An aspartate in a loop of the target, a Lon protease-like protein from Nonomuraea, sat among the aromatic rings and arginines of the starting nanobody. The site ran from that loop across neighbouring strands to the end of a helix. All structures and binding outcomes here were computed, and none was measured experimentally.

Target: MVSWVFAAERSSVDGARHATRDRLARWGLHHRIAAAESLVGELVEAAVGTCDRFRLTLTTEDGLLRGEVERLDPVPSRPDRRAHHLLARLACCWGDAATPEGAADWFELPASGSIHA

Starting nanobody: QVQLQESGGGLVQAGGSLRLSCAASGNVSSIKSTGWYRQAPGKEREFVAAIKVDGETFYADSVKGRFTISRDNAKNTVYLQMNSLKPEDTAVYYCASNGRLYWGQGTQVTVSS

Numbering is sequential along each chain, with no antibody scheme. The aspartate was target Asp62, met by Tyr37, Arg45 and Phe47 of the binder's framework and by Arg100 of CDR3. In CDR2, Lys52 and Phe58 lay against the target strand carrying Cys92, while Lys32 and Ser33 of CDR1 reached target Trp94 and Cys93. Each variant was built on the best design so far, the parent sequence, and compared with it.

As a result of Glu56Asn in CDR2, the binder gained predicted affinity. The glutamate had only grazed target Arg89 and Ile115, and the asparagine was just as lightly engaged with Ala88 and Arg89. Nearby, however, binder Phe58 settled onto target Leu90 and Ala91, which may have outweighed CDR1's loss of packing on Trp94 and of a hydrogen bond to Cys92. The edit was kept.

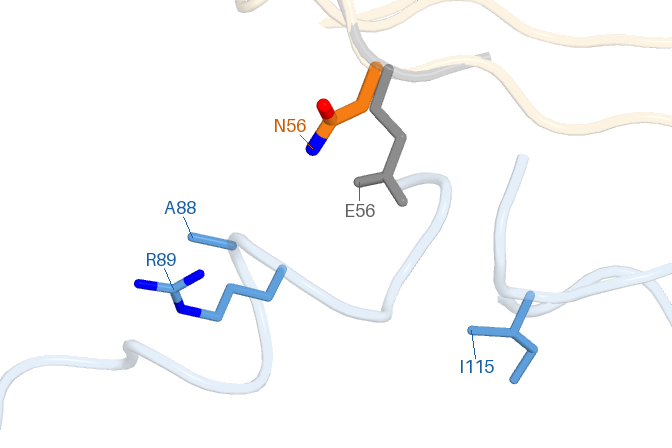
Glu56Asn is shown with the old side chain in gray, the new one in orange, and target Ala88, Arg89 and Ile115 in blue. These views use one predicted model apiece and draw its polar contacts as dashes; the description keeps to bonds found in a majority of the models.

When Asn56Leu in CDR2 and Arg100Thr in CDR3 were introduced together, predicted binding weakened greatly. Binder Arg100 had formed salt bridges with target Glu61, Asp62 and Glu108, and the variant could not be placed reliably. Losing those charge pairs was a plausible cause, though the paired edits could not be judged separately. Both were dropped.

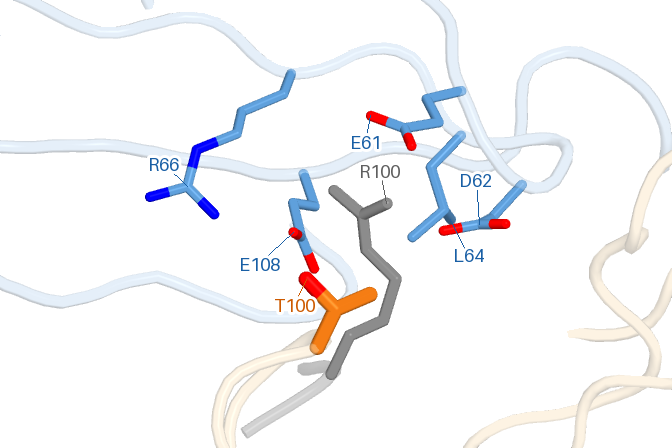
Arg100Thr is shown beside target Glu61, Asp62, Leu64, Arg66 and Glu108.

Once Arg100Ser was introduced alone, the modelled interaction became far weaker, with no dependable binding orientation. Serine has neither the charge to pair with the target's acidic cluster nor the length to lie along Asp62 and Leu64, so the arginine appeared to be an anchor. It stayed.

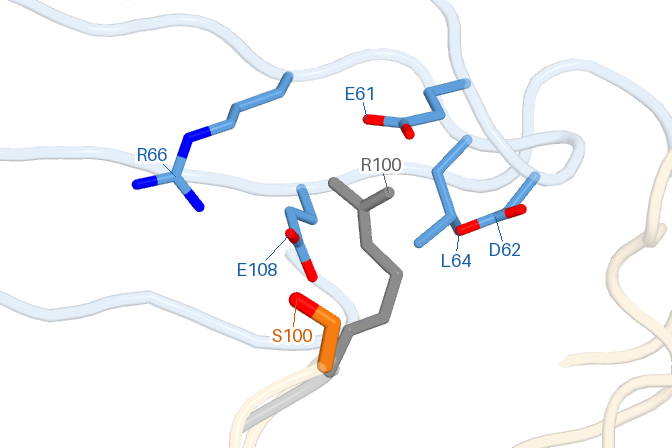
Arg100Ser, laid onto the earlier design's pose, is shown with target Glu61, Asp62, Leu64 and Glu108.

The predicted effect of Gly99His, next door in CDR3, was strongly unfavorable. The glycine had lightly brushed target Cys93 and Glu108, and with histidine the binder's placement became uncertain. A ring may have crowded the target's strands or disturbed the loop that presented Arg100. Glycine was retained.

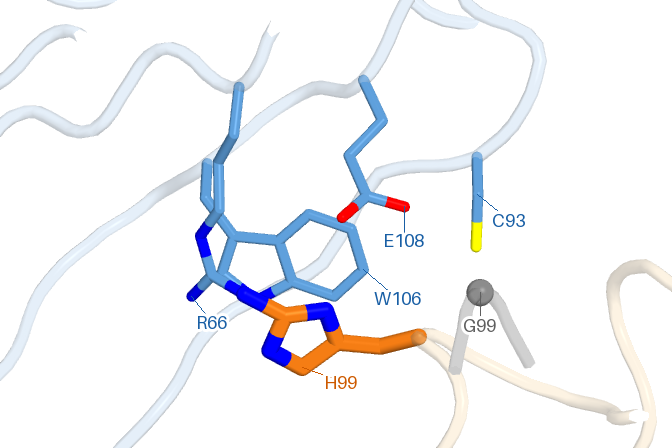
Gly99His is shown near target Arg66, Cys93, Trp106 and Glu108.

With Phe58Ser in CDR2, computed affinity fell. The phenyl ring had spanned target Leu90, Ala91, Cys92 and Pro110, whereas serine reached only Cys92. A small polar side chain probably left this largely nonpolar patch poorly covered, and the edit was discarded.

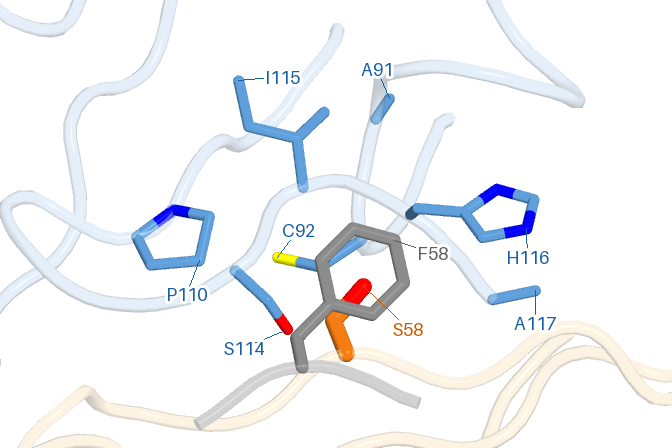
Phe58Ser is shown with target residues including Ala91, Cys92, Pro110 and Ile115.

When Arg100Lys was put into the binder, predicted binding weakened. Lysine preserved the salt bridge to target Asp62 but lost those to Glu61 and Glu108, along with the packing on Asp62 and Leu64. Binder Phe47 also came away from target Gly63. Charge alone seemed insufficient, presumably because arginine's broad guanidinium group can engage several carboxylates at once. The parent sequence stood.

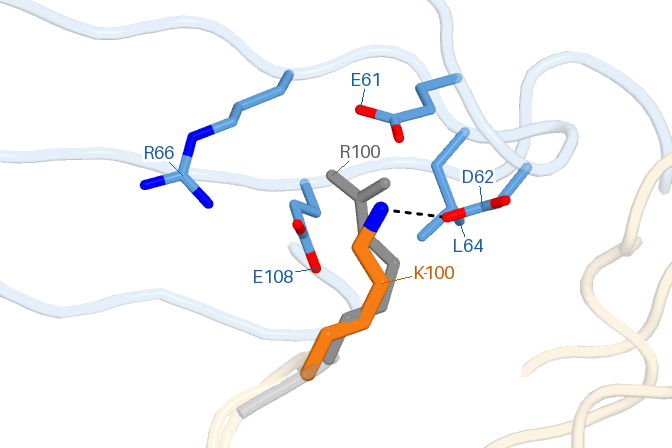
Arg100Lys is shown among target Glu61, Asp62, Leu64, Arg66 and Glu108.

Once Gly99Glu was in place, the computed interaction weakened sharply, and no trustworthy complex emerged. Beyond adding bulk, the edit put a negative charge where glycine had skirted target Glu108. Repulsion may have contributed, but the similar result with histidine suggested a problem of space or loop shape. It was not kept.

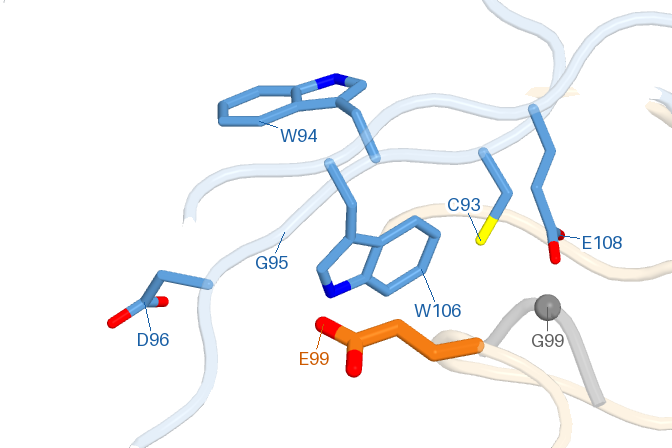
Gly99Glu is shown near target Cys93, Trp94, Asp96, Trp106 and Glu108.

For Lys52Phe in CDR2, the effect on predicted binding was very unfavorable. The lysine had donated hydrogen bonds to the backbone of target Ala88 and Ala91, where the helix gave way to a strand. A phenyl ring cannot do that, which may explain why this variant found no convincing position on the target. It was set aside.

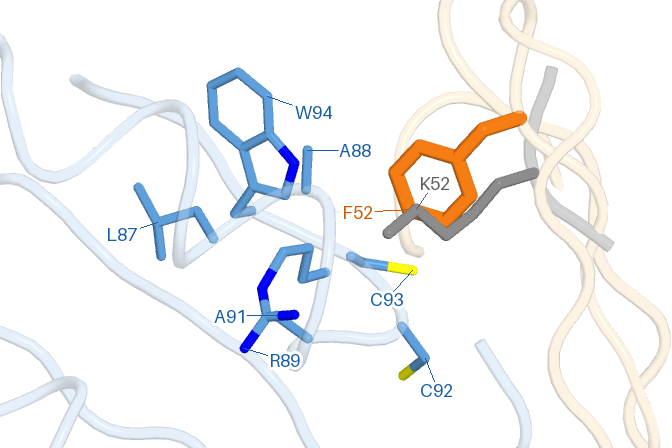
Lys52Phe is shown beside target Ala88, Ala91, Cys92 and Trp94.

As a result of Asn98Phe in CDR3, much predicted affinity was lost. The asparagine had made only glancing contact with target Cys93 and Trp106. The variant's placement was too uncertain to interpret, though a lack of room for the ring was a reasonable guess. The parent sequence was unchanged.

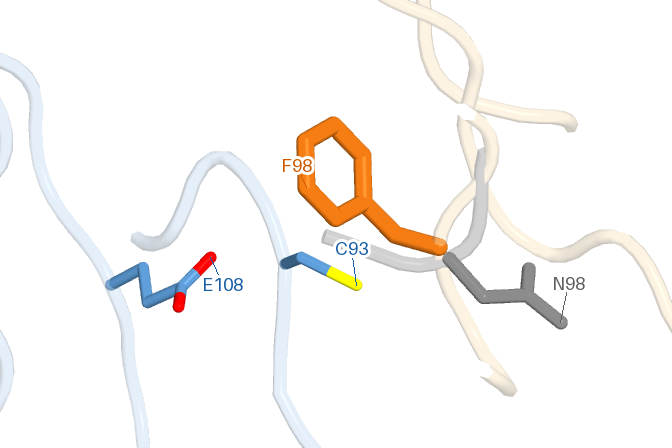
Asn98Phe, superimposed on the earlier design's pose, is shown with target Cys93 and Glu108.

When Lys52Asn was introduced, predicted binding improved. The amide kept the hydrogen bonds to the backbone of target Ala88 and Ala91, and packed against Trp94 where lysine had touched Cys92. The shorter donor seemed to draw CDR2 closer: binder Val53 now met target Trp94, binder Asp54 rested on target Ala88, and binder Asn56 hydrogen-bonded to that alanine's backbone. This variant became the parent sequence.

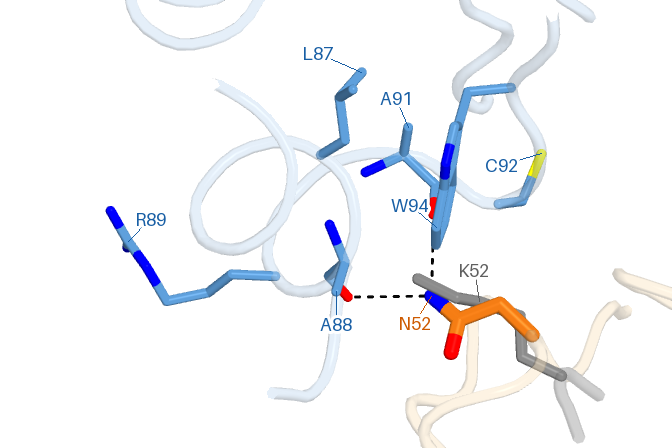
Lys52Asn is shown with target Ala88, Ala91, Cys92 and Trp94.

Once Asn52Lys and Asp54Thr were made together, the modelled interaction weakened. Lysine still bonded to the target backbone, and binder Ser33 regained its hydrogen bond to target Cys92, but the new contacts of binder Val53 and Asn56 disappeared. Threonine made no lasting contact, whereas Asp54 had hydrogen-bonded to target His84 and leaned on Ala88. Either edit could have contributed, and neither was kept.

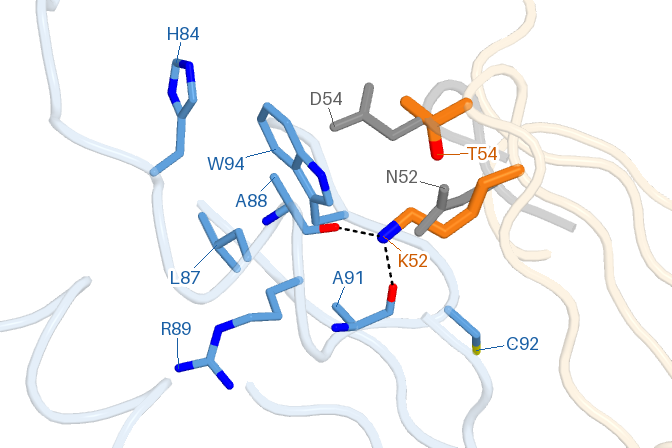
Asn52Lys and Asp54Thr are shown near target His84, Ala88, Ala91, Cys92 and Trp94.

The computed effect of Asn52Gly on binding was strongly unfavorable. Without a side chain, the position lost its hydrogen bonds to target Ala88 and Ala91 and its packing against Trp94, and merely skimmed Cys92. Together with the phenylalanine result, this suggested a need for a side-chain hydrogen-bond donor. Asparagine remained.

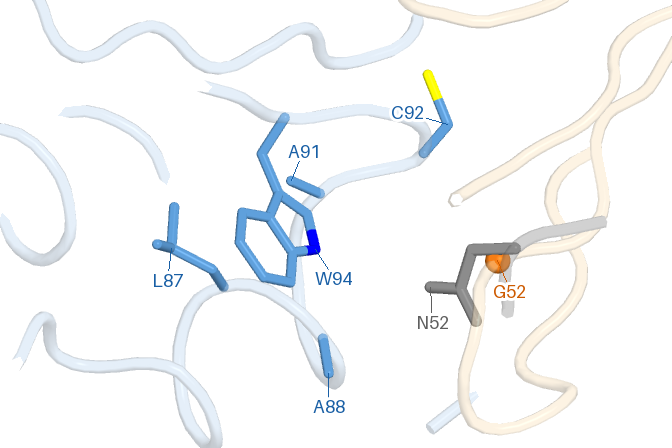
Asn52Gly is shown beside target Leu87, Ala88, Ala91, Cys92 and Trp94.

With Ser33Ile in CDR1 and Asn98Ser in CDR3, predicted affinity rose. Isoleucine gave up the packing of Ser33 on target Cys93 and found no steady partner. Ser98 brushed target Cys93 and Trp106, as asparagine had, and now Trp94 too. Elsewhere, binder Ala50 gained packing on target Cys92, and binder Trp103 replaced Arg45 in packing on target Asp62, while binder Thr57 and Tyr59 lost contacts with target His116. The binder seemed to have reseated itself, though this comparison could credit neither edit alone. Both were carried forward.

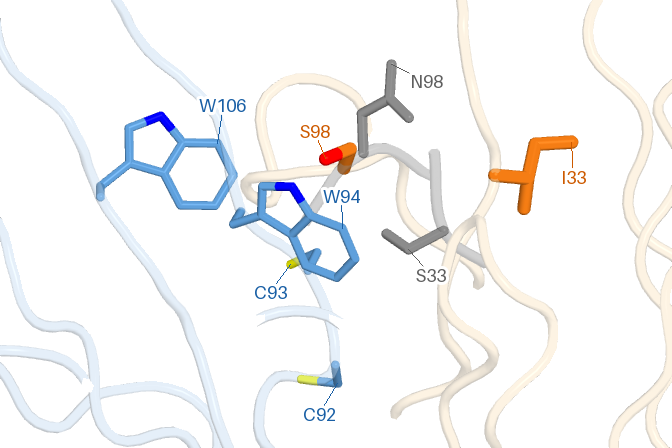
Ser33Ile and Asn98Ser are shown with target Cys92, Cys93, Trp94 and Trp106.

When Leu101Glu was added in CDR3, modelled binding improved. Neither side chain touched the target consistently, so the contacts did not explain the gain. An indirect effect on the loop was possible, and the glutamate joined the parent sequence.

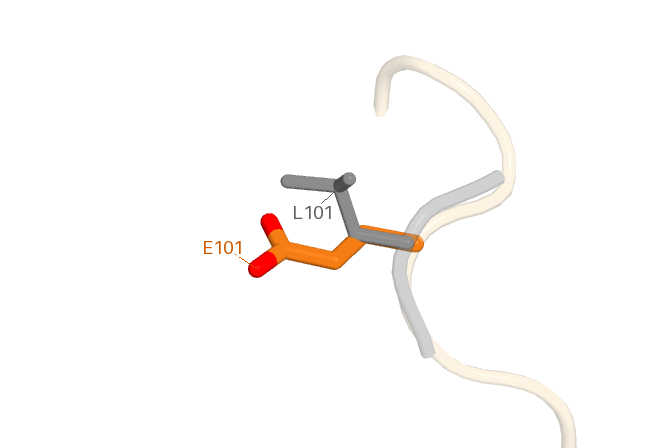
Leu101Glu is shown with no target residue close enough to be drawn.

Once Gly99Asn was introduced, the predicted interaction weakened. This happened even though asparagine hydrogen-bonded to target Arg66 and packed against Trp106, both of which glycine had only grazed. Since histidine and glutamate had also done poorly, the loop may have needed glycine's small size or backbone freedom more than extra contacts. The edit was dropped.

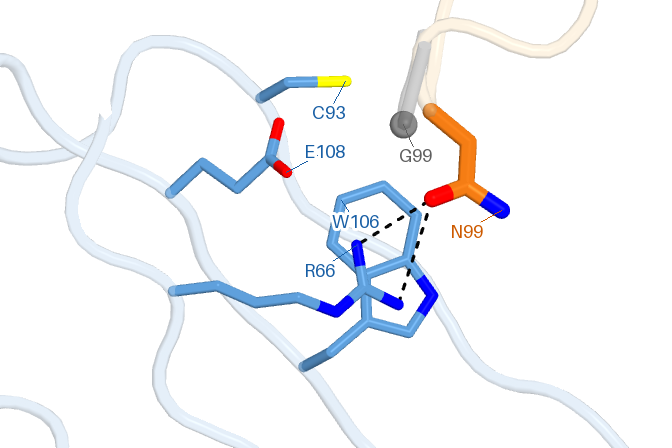
Gly99Asn is shown among target Arg66, Cys93, Trp106 and Glu108.

Phe58Ser, tried again on the newer parent sequence, had a strongly unfavorable effect on predicted binding. Packing across target Leu90, Ala91, Cys92 and Pro110 dwindled to faint touches. Binder Phe47 and Asn52 also left target Cys92, and binder Arg100 lost its salt bridge to target Glu61. The ring, which was retained, thus seemed to steady the wider interface.

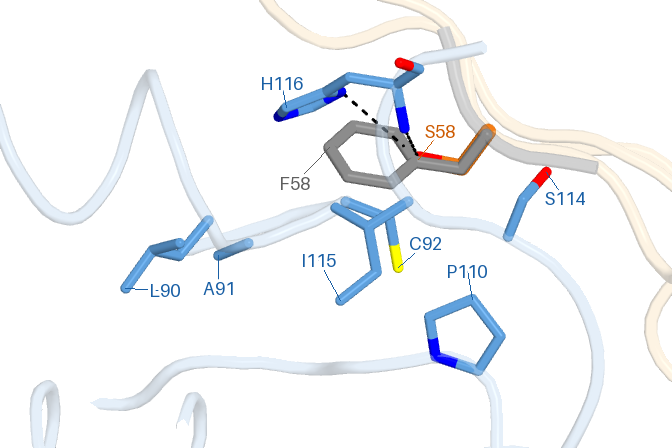
Phe58Ser is shown with target residues including Leu90, Ala91, Cys92 and Pro110.

As a result of Arg100Ser, also a repeat, computed affinity dropped steeply. The binder again had no reliable placement without the side chain that had bridged target Glu61, Asp62 and Glu108. The intervening gains had apparently not made the arginine dispensable, and it stayed.

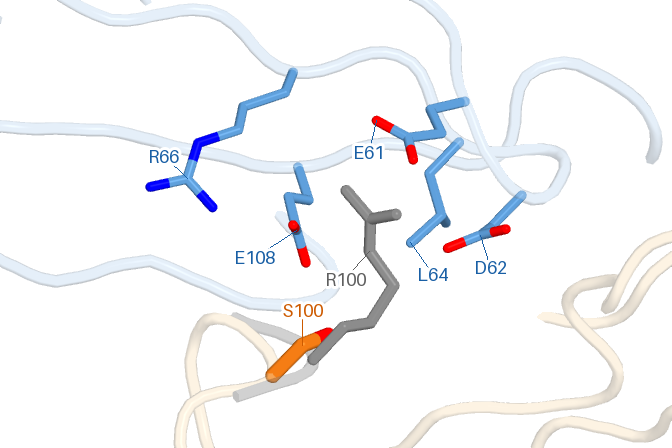
Arg100Ser is shown beside target Glu61, Asp62, Leu64, Arg66 and Glu108.

When Ser98Asn restored the original residue, predicted binding weakened greatly. The light touch on target Trp94 vanished and binder Phe47 lost its packing on target Cys92, although binder Asp61 gained a hydrogen bond to the backbone of target Gly113. Because Ile33 was still present, this variant showed that serine mattered in its own right. Its smaller size may have allowed a closer fit, but these modest changes hardly explained so large a loss. Serine was kept.

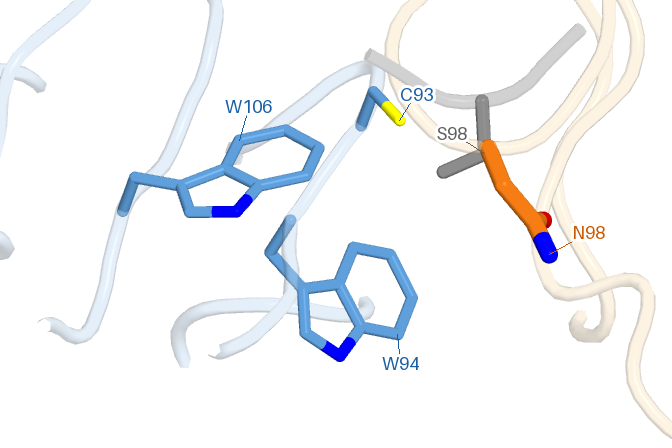
Ser98Asn is shown with target Cys93, Trp94 and Trp106.

Once Phe58Tyr was introduced, the modelled interaction became much weaker. Tyrosine hydrogen-bonded to the backbone of target Ala91 and still lay on Ala91 and Cys92, and binder Thr34 picked up target Cys93. However, the ring no longer packed against target Leu90 or Pro110. Accommodating the hydroxyl probably shifted it off its nonpolar seat, and the edit was rejected.

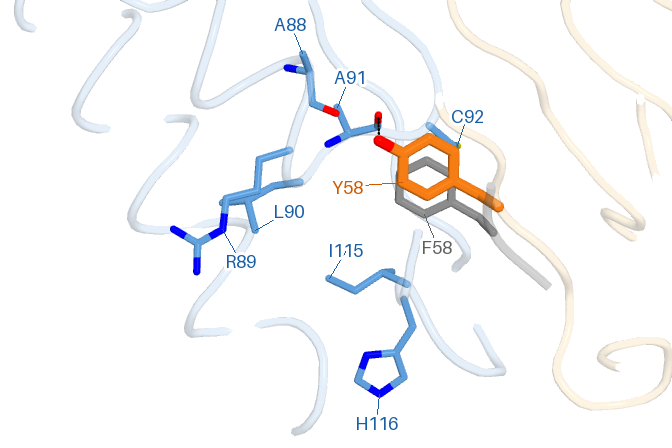
Phe58Tyr is shown near target Ala88, Leu90, Ala91, Cys92 and Ile115.

The best design overall was therefore the one completed by Leu101Glu, which also carried Ser33Ile, Lys52Asn, Glu56Asn and Asn98Ser. Its predicted binding was far better than that of the starting nanobody, and its interface was modelled with confidence.

Final nanobody: QVQLQESGGGLVQAGGSLRLSCAASGNVSSIKITGWYRQAPGKEREFVAAINVDGNTFYADSVKGRFTISRDNAKNTVYLQMNSLKPEDTAVYYCASSGREYWGQGTQVTVSS

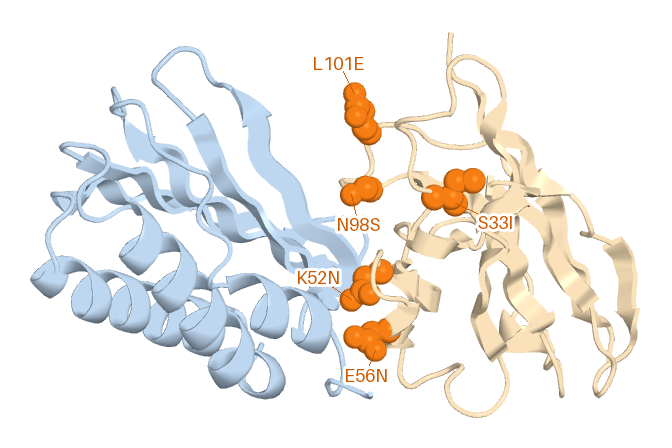
The whole final complex is shown with the target in pale blue, the binder in pale orange, and the side chains that differ from the start as orange spheres.

Against this target, the predictions favored an arginine at binder position 100 to span target Glu61, Asp62 and Glu108, with framework Tyr37, Arg45, Phe47 and Trp103 gathered around the same aspartate, although those framework positions were never varied. They favored phenylalanine at binder position 58 to cover target Leu90, Ala91, Cys92 and Pro110. At binder position 52 they preferred a compact donor, asparagine, for the backbone of target Ala88 and Ala91, with binder Val53, Asp54 and Asn56 engaging target Trp94, His84 and Ala88. In CDR3, small residues did best ahead of the arginine, serine at 98 and glycine at 99, and glutamate at 101 helped for reasons that remained unclear.

The changes to avoid, by the same predictions, were larger side chains at binder positions 98 and 99, loss of the donor at 52, and replacement of Arg100 or Phe58, even by such close relatives as lysine and tyrosine.